A nanobody against a putative bacterial toxin

The target, a putative bacterial toxin or one domain of it: MCSQDEARGIISQLSESIAALFPQEQPDVILFGSYARNDAEDGSGVDVLYLIDAPRQAIAEKNWQIGGAAADLLMEHGVVVSPIVENRAYFHRNAETLPFFRNIRREGVRVSA

The starting nanobody binder, numbered sequentially along its chain: QVQLVESGGGLVQPGGSLRLSCVDSRSIDDYYFMNWYRQAPGKERELVAALYSDGDTSYADSVKGRFTISRDNAKNTVYLQMRDLKPEDTAVYYCNLVEVFSTDGNPWGQGTQVTVSS

Predicted starting complex, target first:
């Protein structure tokens, strides 16, 4: 596992890769999961949600590249990185009804741009 | 550890059908996205179909109306039903199952070869 400062550095690198894949977007970046709760253990992933305006199919078309960026960071830092890229409107529309989104709404930490 | 095993590929004539399977050692209920990608020699890996956790689907324009993604949670299996196959569908097909809270980085399987030749 890594420190909170190390996790934010990893998120910064990931955000550069996401920006390259979606150059017209201004993502909202949200840390969630164990690192957001400060209860990360060995093997915990850095869980990051990127909210963008692209439709879900456009995101799915690049999920393998998003996964490649995460794999590169795992190789470089020894920390699992688990990015999810999702449509902003879909997330906010469903934030109180879908358990996964509700948990992010409750515990997520906005990462400053 | 997550192990994805793709199967069901083969050699088929144009107009034929195949059903690809992707089996995970864990329950597929936990996945956020379930995707099929393909990669032909010398080309980039491309999305074929996506099944979202809410049941919505997306398809590449080149396969829409011919391919169907589905899942069977009882069998921990994601399927790609391919109909009216064409030579341009020739590729290695990979499933990718994206899990929230991954502990192993959502690894890829080895893929399954589909060859469509006249």

Every structure and binding effect described here is a computational prediction, not a measurement.

The first mutant was Asp54Glu, in the binder's CDR2 loop, where the aspartate formed a salt bridge with target Arg56 and a hydrogen bond with target Tyr90. With this swap introduced, predicted affinity fell sharply. No reliable bound arrangement emerged. Glutamate keeps the charge but is one carbon longer, a reach that these particular surroundings may not have accommodated.

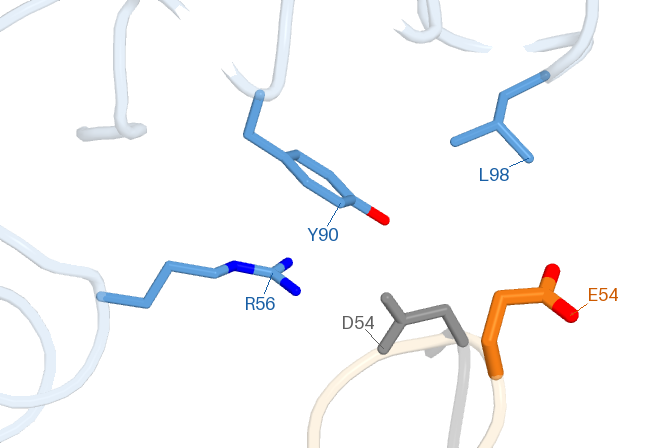
Asp54Glu overlaid on the earlier pose near Arg56, Tyr90 and Leu98, with the old side chain gray, the new one orange and target residues blue. These views use one predicted model apiece and draw its polar contacts as dashes; a bond that most other predictions lack is treated as absent in the text.

Tyr52Lys replaced a CDR2 tyrosine that lay against target Arg56 and hydrogen-bonded to its backbone. The model suggested that the swap severely hindered recognition, and it could not place the binder with certainty. Lysine probably suffered both from lacking a ring and from bringing positive charge near an arginine.

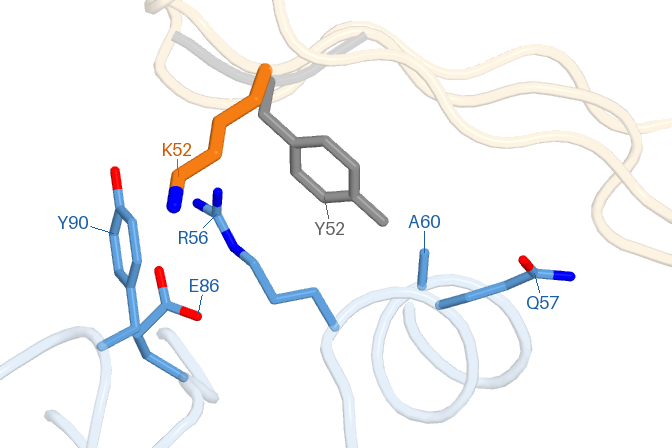
Tyr52Lys overlaid on the earlier pose near target Arg56, Gln57 and Ala60.

Tyr52Gln exchanged the same tyrosine beside target Arg56 for an uncharged amide. The predicted interaction suffered badly, again with no dependable placement. Since glutamine can hydrogen-bond and carries no charge, the missing ring seemed the likelier common cause.

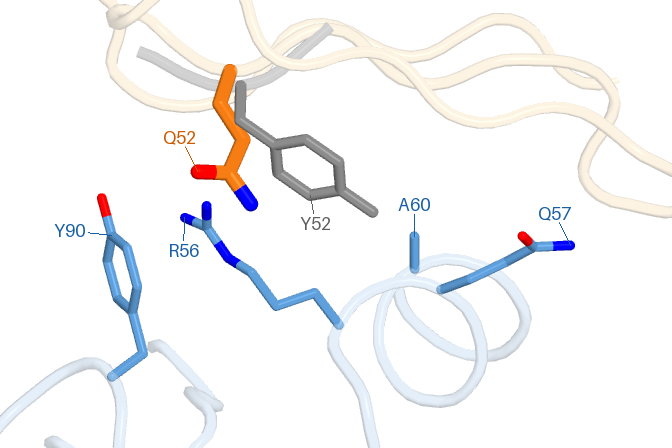
Tyr52Gln overlaid on the earlier pose near target Arg56, Gln57 and Ala60.

Tyr52Trp put a larger ring at that contact with target Arg56. Compared with the starting binder, it was predicted to enhance affinity, and it became the working design. Tryptophan gave up the backbone hydrogen bond but covered both Arg56 and Ala60 on the target helix. Binder Ser58 and Asn96 also gained hydrogen bonds to target Gln57 and Asn63, respectively. Broad aromatic surface apparently mattered more here than the tyrosine hydroxyl.

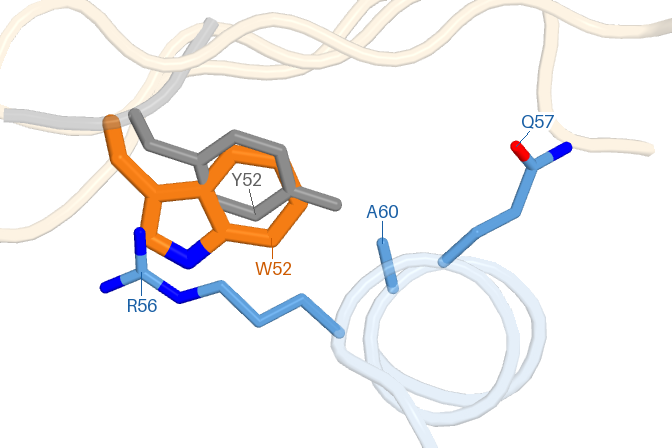
Tyr52Trp beside target Arg56, Gln57 and Ala60.

Asn35Tyr enlarged a CDR1 residue that only grazed target Ala60 and Asn63. The computed verdict was strongly destabilizing for binding. Tyrosine pressed against both residues, while binder Phe33 lost its contact with Asn63. The ring may have crowded a tight space, so added contact need not mean a better fit.

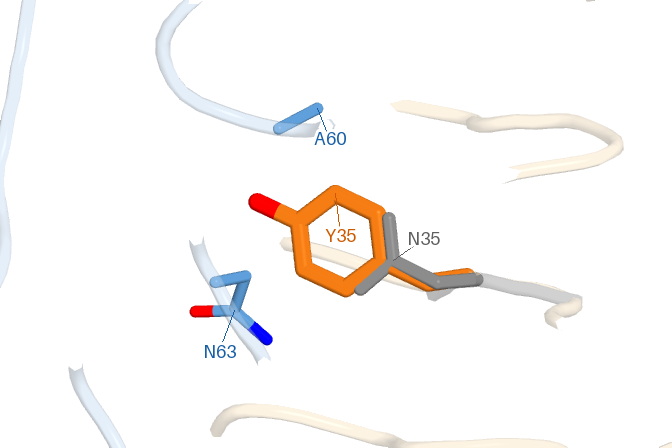
Asn35Tyr beside target Ala60 and Asn63.

Phe101Thr shrank a CDR3 residue that rested on target Phe32, Gly33 and Asp47. Predicted affinity held roughly steady, and the swap was not kept. Threonine retained only the Asp47 contact, while binder Asp54 picked up target Leu98. Despite its several partners, the ring appeared dispensable.

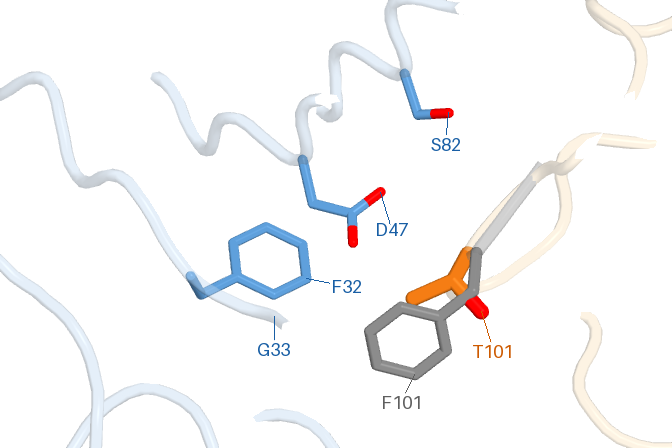
Phe101Thr near target Phe32, Gly33, Asp47 and Ser82.

Phe33Ser removed a CDR1 ring that leaned on target Asn63. The model suggested enhanced recognition, and the swap joined Trp52 in the working design. Serine hardly reached Asn63, which now hydrogen-bonded to binder Tyr37 instead of binder Asn96. Binder Asp54 also gained contact with target Leu98. Removing bulk beside the polar asparagine may have let neighboring residues settle more favorably.

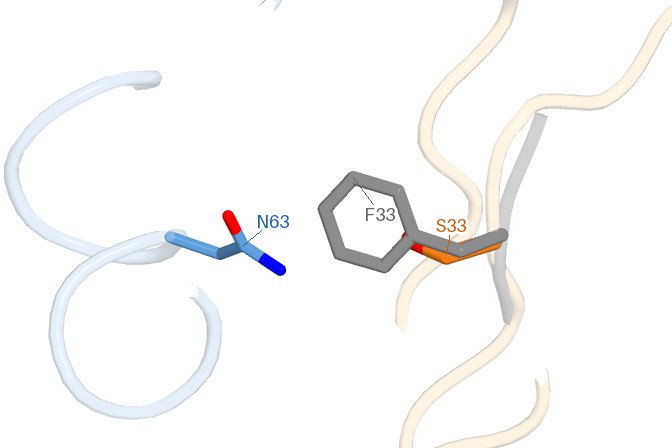
Phe33Ser beside target Asn63.

Tyr32Asp altered a CDR1 tyrosine that nestled against target Ile84 and Phe100 and hydrogen-bonded to target Glu86. The predicted interaction suffered, so tyrosine stayed. Aspartate still touched Phe100 but lost Ile84 and placed its negative charge near Glu86. In the binder's CDR2, Trp52 moved from target Ala60 to Gln57, and Asp54 lost target Leu98 and its hydrogen bond to Tyr90, which bonded to binder Ser53 instead. Losing the tyrosine's combined nonpolar and polar fit probably hurt, perhaps along with charge repulsion.

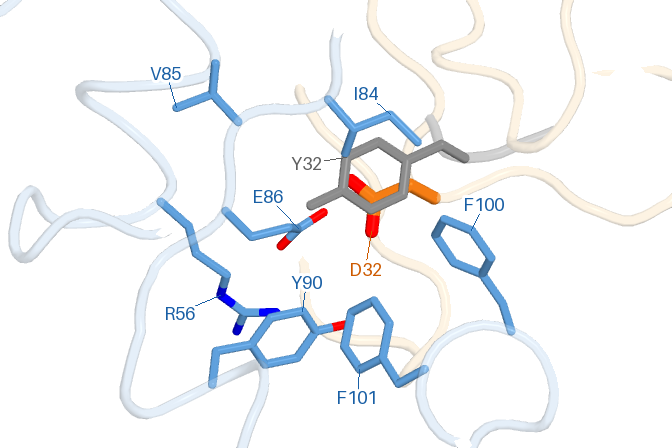
Tyr32Asp near target Ile84, Glu86, Tyr90 and Phe100.

Tyr32Met offered a flexible, nonpolar side chain at the same site by target Ile84, Phe100 and Glu86. Compared with the working design, it was predicted to reduce affinity greatly. Methionine contacted target Ile84, Phe100 and Phe101 but made no hydrogen bond to Glu86. Binder Trp52 shifted as before, Asp54 lost target Leu98, and Ser58 lost its hydrogen bond to target Gln57. Hydrophobic contact alone seemed insufficient.

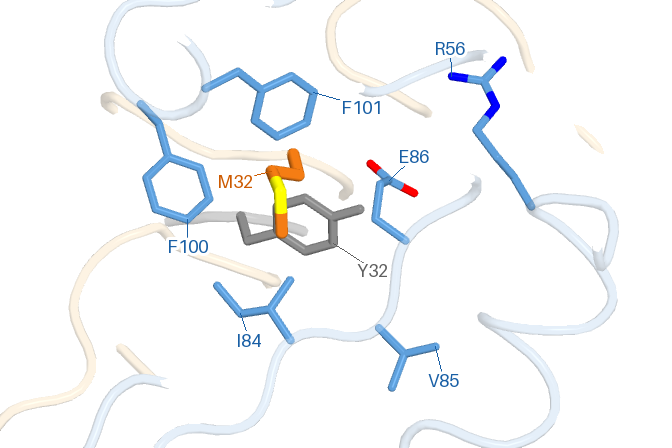
Tyr32Met near target Ile84, Glu86, Phe100 and Phe101.

Tyr32Leu replaced that tyrosine, and its link to target Glu86, with a branched hydrocarbon. The modelled effect on binding was strongly destabilizing, and the working design stood. Leucine touched the same three target residues as methionine, with the same changes at binder Trp52 and Asp54. All three replacements lacked the ring and the Glu86 bond, and all disturbed CDR2, suggesting that tyrosine helped position the whole binder. The contacts did not explain why aspartate cost the least.

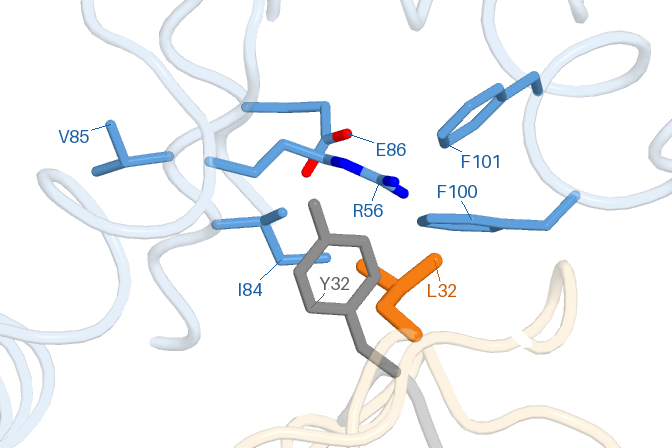
Tyr32Leu near target Ile84, Glu86, Phe100 and Phe101.

Val98Ile added a carbon to a CDR3 residue that lightly brushed target Asn63 and Ile84. Predicted affinity was essentially unchanged, and valine was retained. Isoleucine sat more firmly against Asn63, but extra hydrocarbon beside a polar amide presumably offered little.

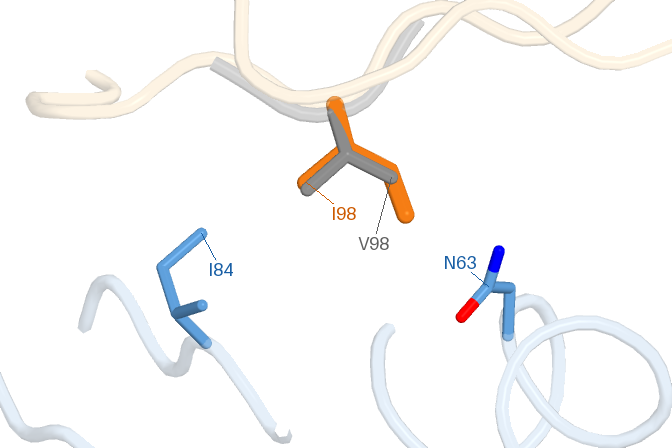
Val98Ile near target Asn63 and Ile84.

Trp52Ser cut back the CDR2 ring covering target Arg56 and Ala60. The model suggested that this badly hindered recognition, and it gave no trustworthy complex. Serine thus behaved like lysine and glutamine, strengthening the inference that this position needed a broad aromatic face against the helix.

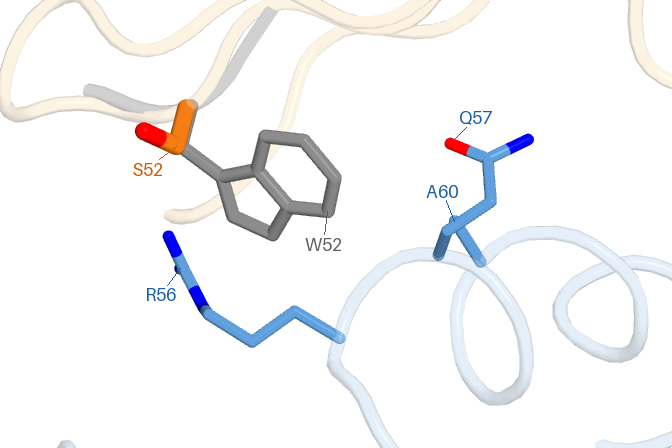
Trp52Ser near target Arg56, Gln57 and Ala60.

Asp54Glu was next made in the working design carrying Phe33Ser + Tyr52Trp. Here the aspartate had its salt bridge to target Arg56 and hydrogen bond to Tyr90, and also lay against Tyr90 and Leu98. The predicted interaction benefited, and the swap was carried forward. Glutamate kept the same contacts, so these alone did not explain the gain. The intervening swaps may have repositioned the loop to suit a longer side chain, though neither could be credited separately. A swap that was very costly in one background had helped in another.

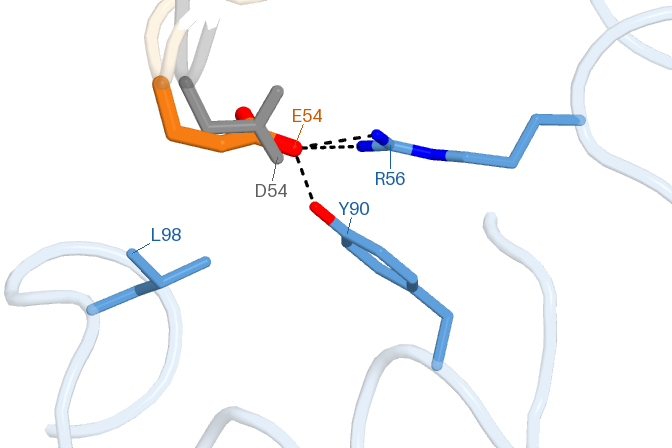
Asp54Glu beside target Arg56, Tyr90 and Leu98.

Thr103Asp introduced a charge at a CDR3 position that just skimmed target Val80. It was predicted to roughly preserve affinity and was not adopted. Aspartate made only faint contact with target Gly43 and Val80, probably too peripheral to matter.

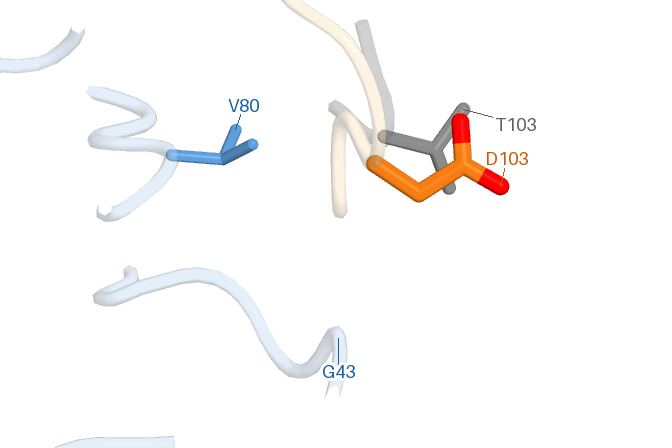
Thr103Asp near target Gly43 and Val80.

Asn35Asp changed the CDR1 amide lying loosely by target Ala60 and Asn63 into an acid of similar size. The computed verdict was about neutral for binding, so asparagine stayed. Aspartate gained a hydrogen bond to Asn63 while binder Tyr37 lost its own, plausibly an even trade. Set beside Asn35Tyr, this suggested that size mattered more than charge here.

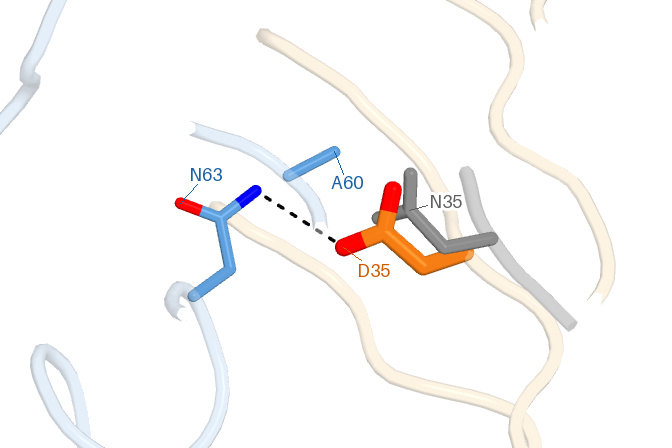
Asn35Asp beside target Ala60 and Asn63.

Asp104Thr removed a charge from a CDR3 residue with no lasting target contact. Predicted affinity stayed about level, and the swap was left out. Threonine only grazed target Val80, consistent with this part of the loop contributing little.

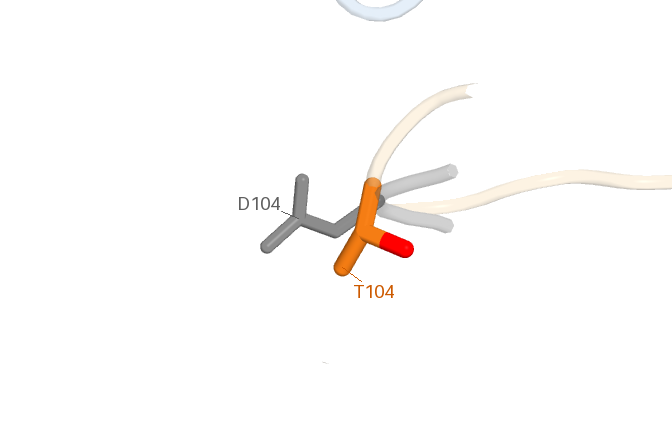
Asp104Thr, with no target residue close enough to be drawn.

Val98Asn put a polar side chain in place of the CDR3 valine that brushed target Asn63 and Ile84. The model suggested that it hindered recognition, and valine was kept. Asparagine remained in faint contact with Asn63 but no longer reached Ile84. Since isoleucine had been tolerated, the position probably preferred nonpolar character, although such slight contacts left the reason uncertain.

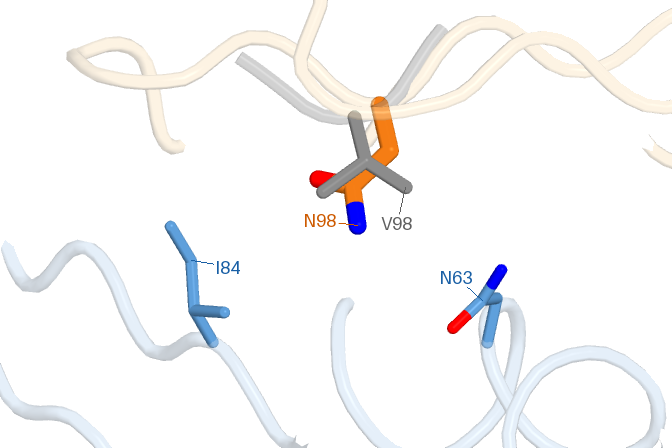
Val98Asn near target Asn63 and Ile84.

The best design overall carried Phe33Ser + Tyr52Trp + Asp54Glu and was predicted, with a confidently modelled interface, to bind far better than the starting nanobody: QVQLVESGGGLVQPGGSLRLSCVDSRSIDDYYSMNWYRQAPGKERELVAALWSEGDTSYADSVKGRFTISRDNAKNTVYLQMRDLKPEDTAVYYCNLVEVFSTDGNPWGQGTQVTVSS

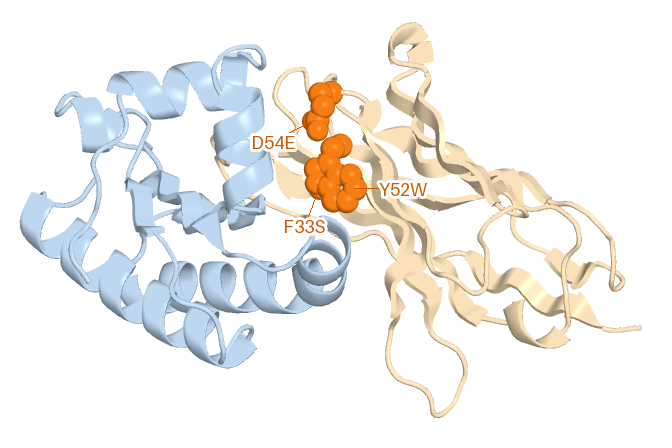
The whole final complex, with the target pale blue, the binder pale orange and the side chains that differ from the start as orange spheres.

For this target, the predictions favor an interface built on three binder positions. Position 32 is best as tyrosine, lying against target Ile84 and Phe100 while hydrogen-bonding to Glu86 and the backbone of Val85. Position 52 calls for an aromatic ring, preferably tryptophan, across target Arg56 and Ala60. Position 54 suits an acid that pairs with target Arg56 and hydrogen-bonds to Tyr90, with glutamate preferred alongside Ser33 and Trp52, and aspartate in the starting background.

Other contacts in the final model were never varied, so their importance is untested. Binder Asp56 formed another salt bridge to target Arg56, Ser58 and Tyr59 bonded to target Gln57, and Val100 and Ser102 met target Phe100 and Ser82. Framework residues Tyr37, Arg45, Leu47 and Trp108 lined the target helix from Ala60 to Trp64.

Near target Asn63, the predictions favor compact side chains at binder positions 33 and 35 and a nonpolar one at 98, while positions 101, 103 and 104 tolerated the swaps tried. They argue against bulky rings at 33 or 35, a polar amide at 98, and above all giving up the tyrosine at 32 or the aromatic ring at 52.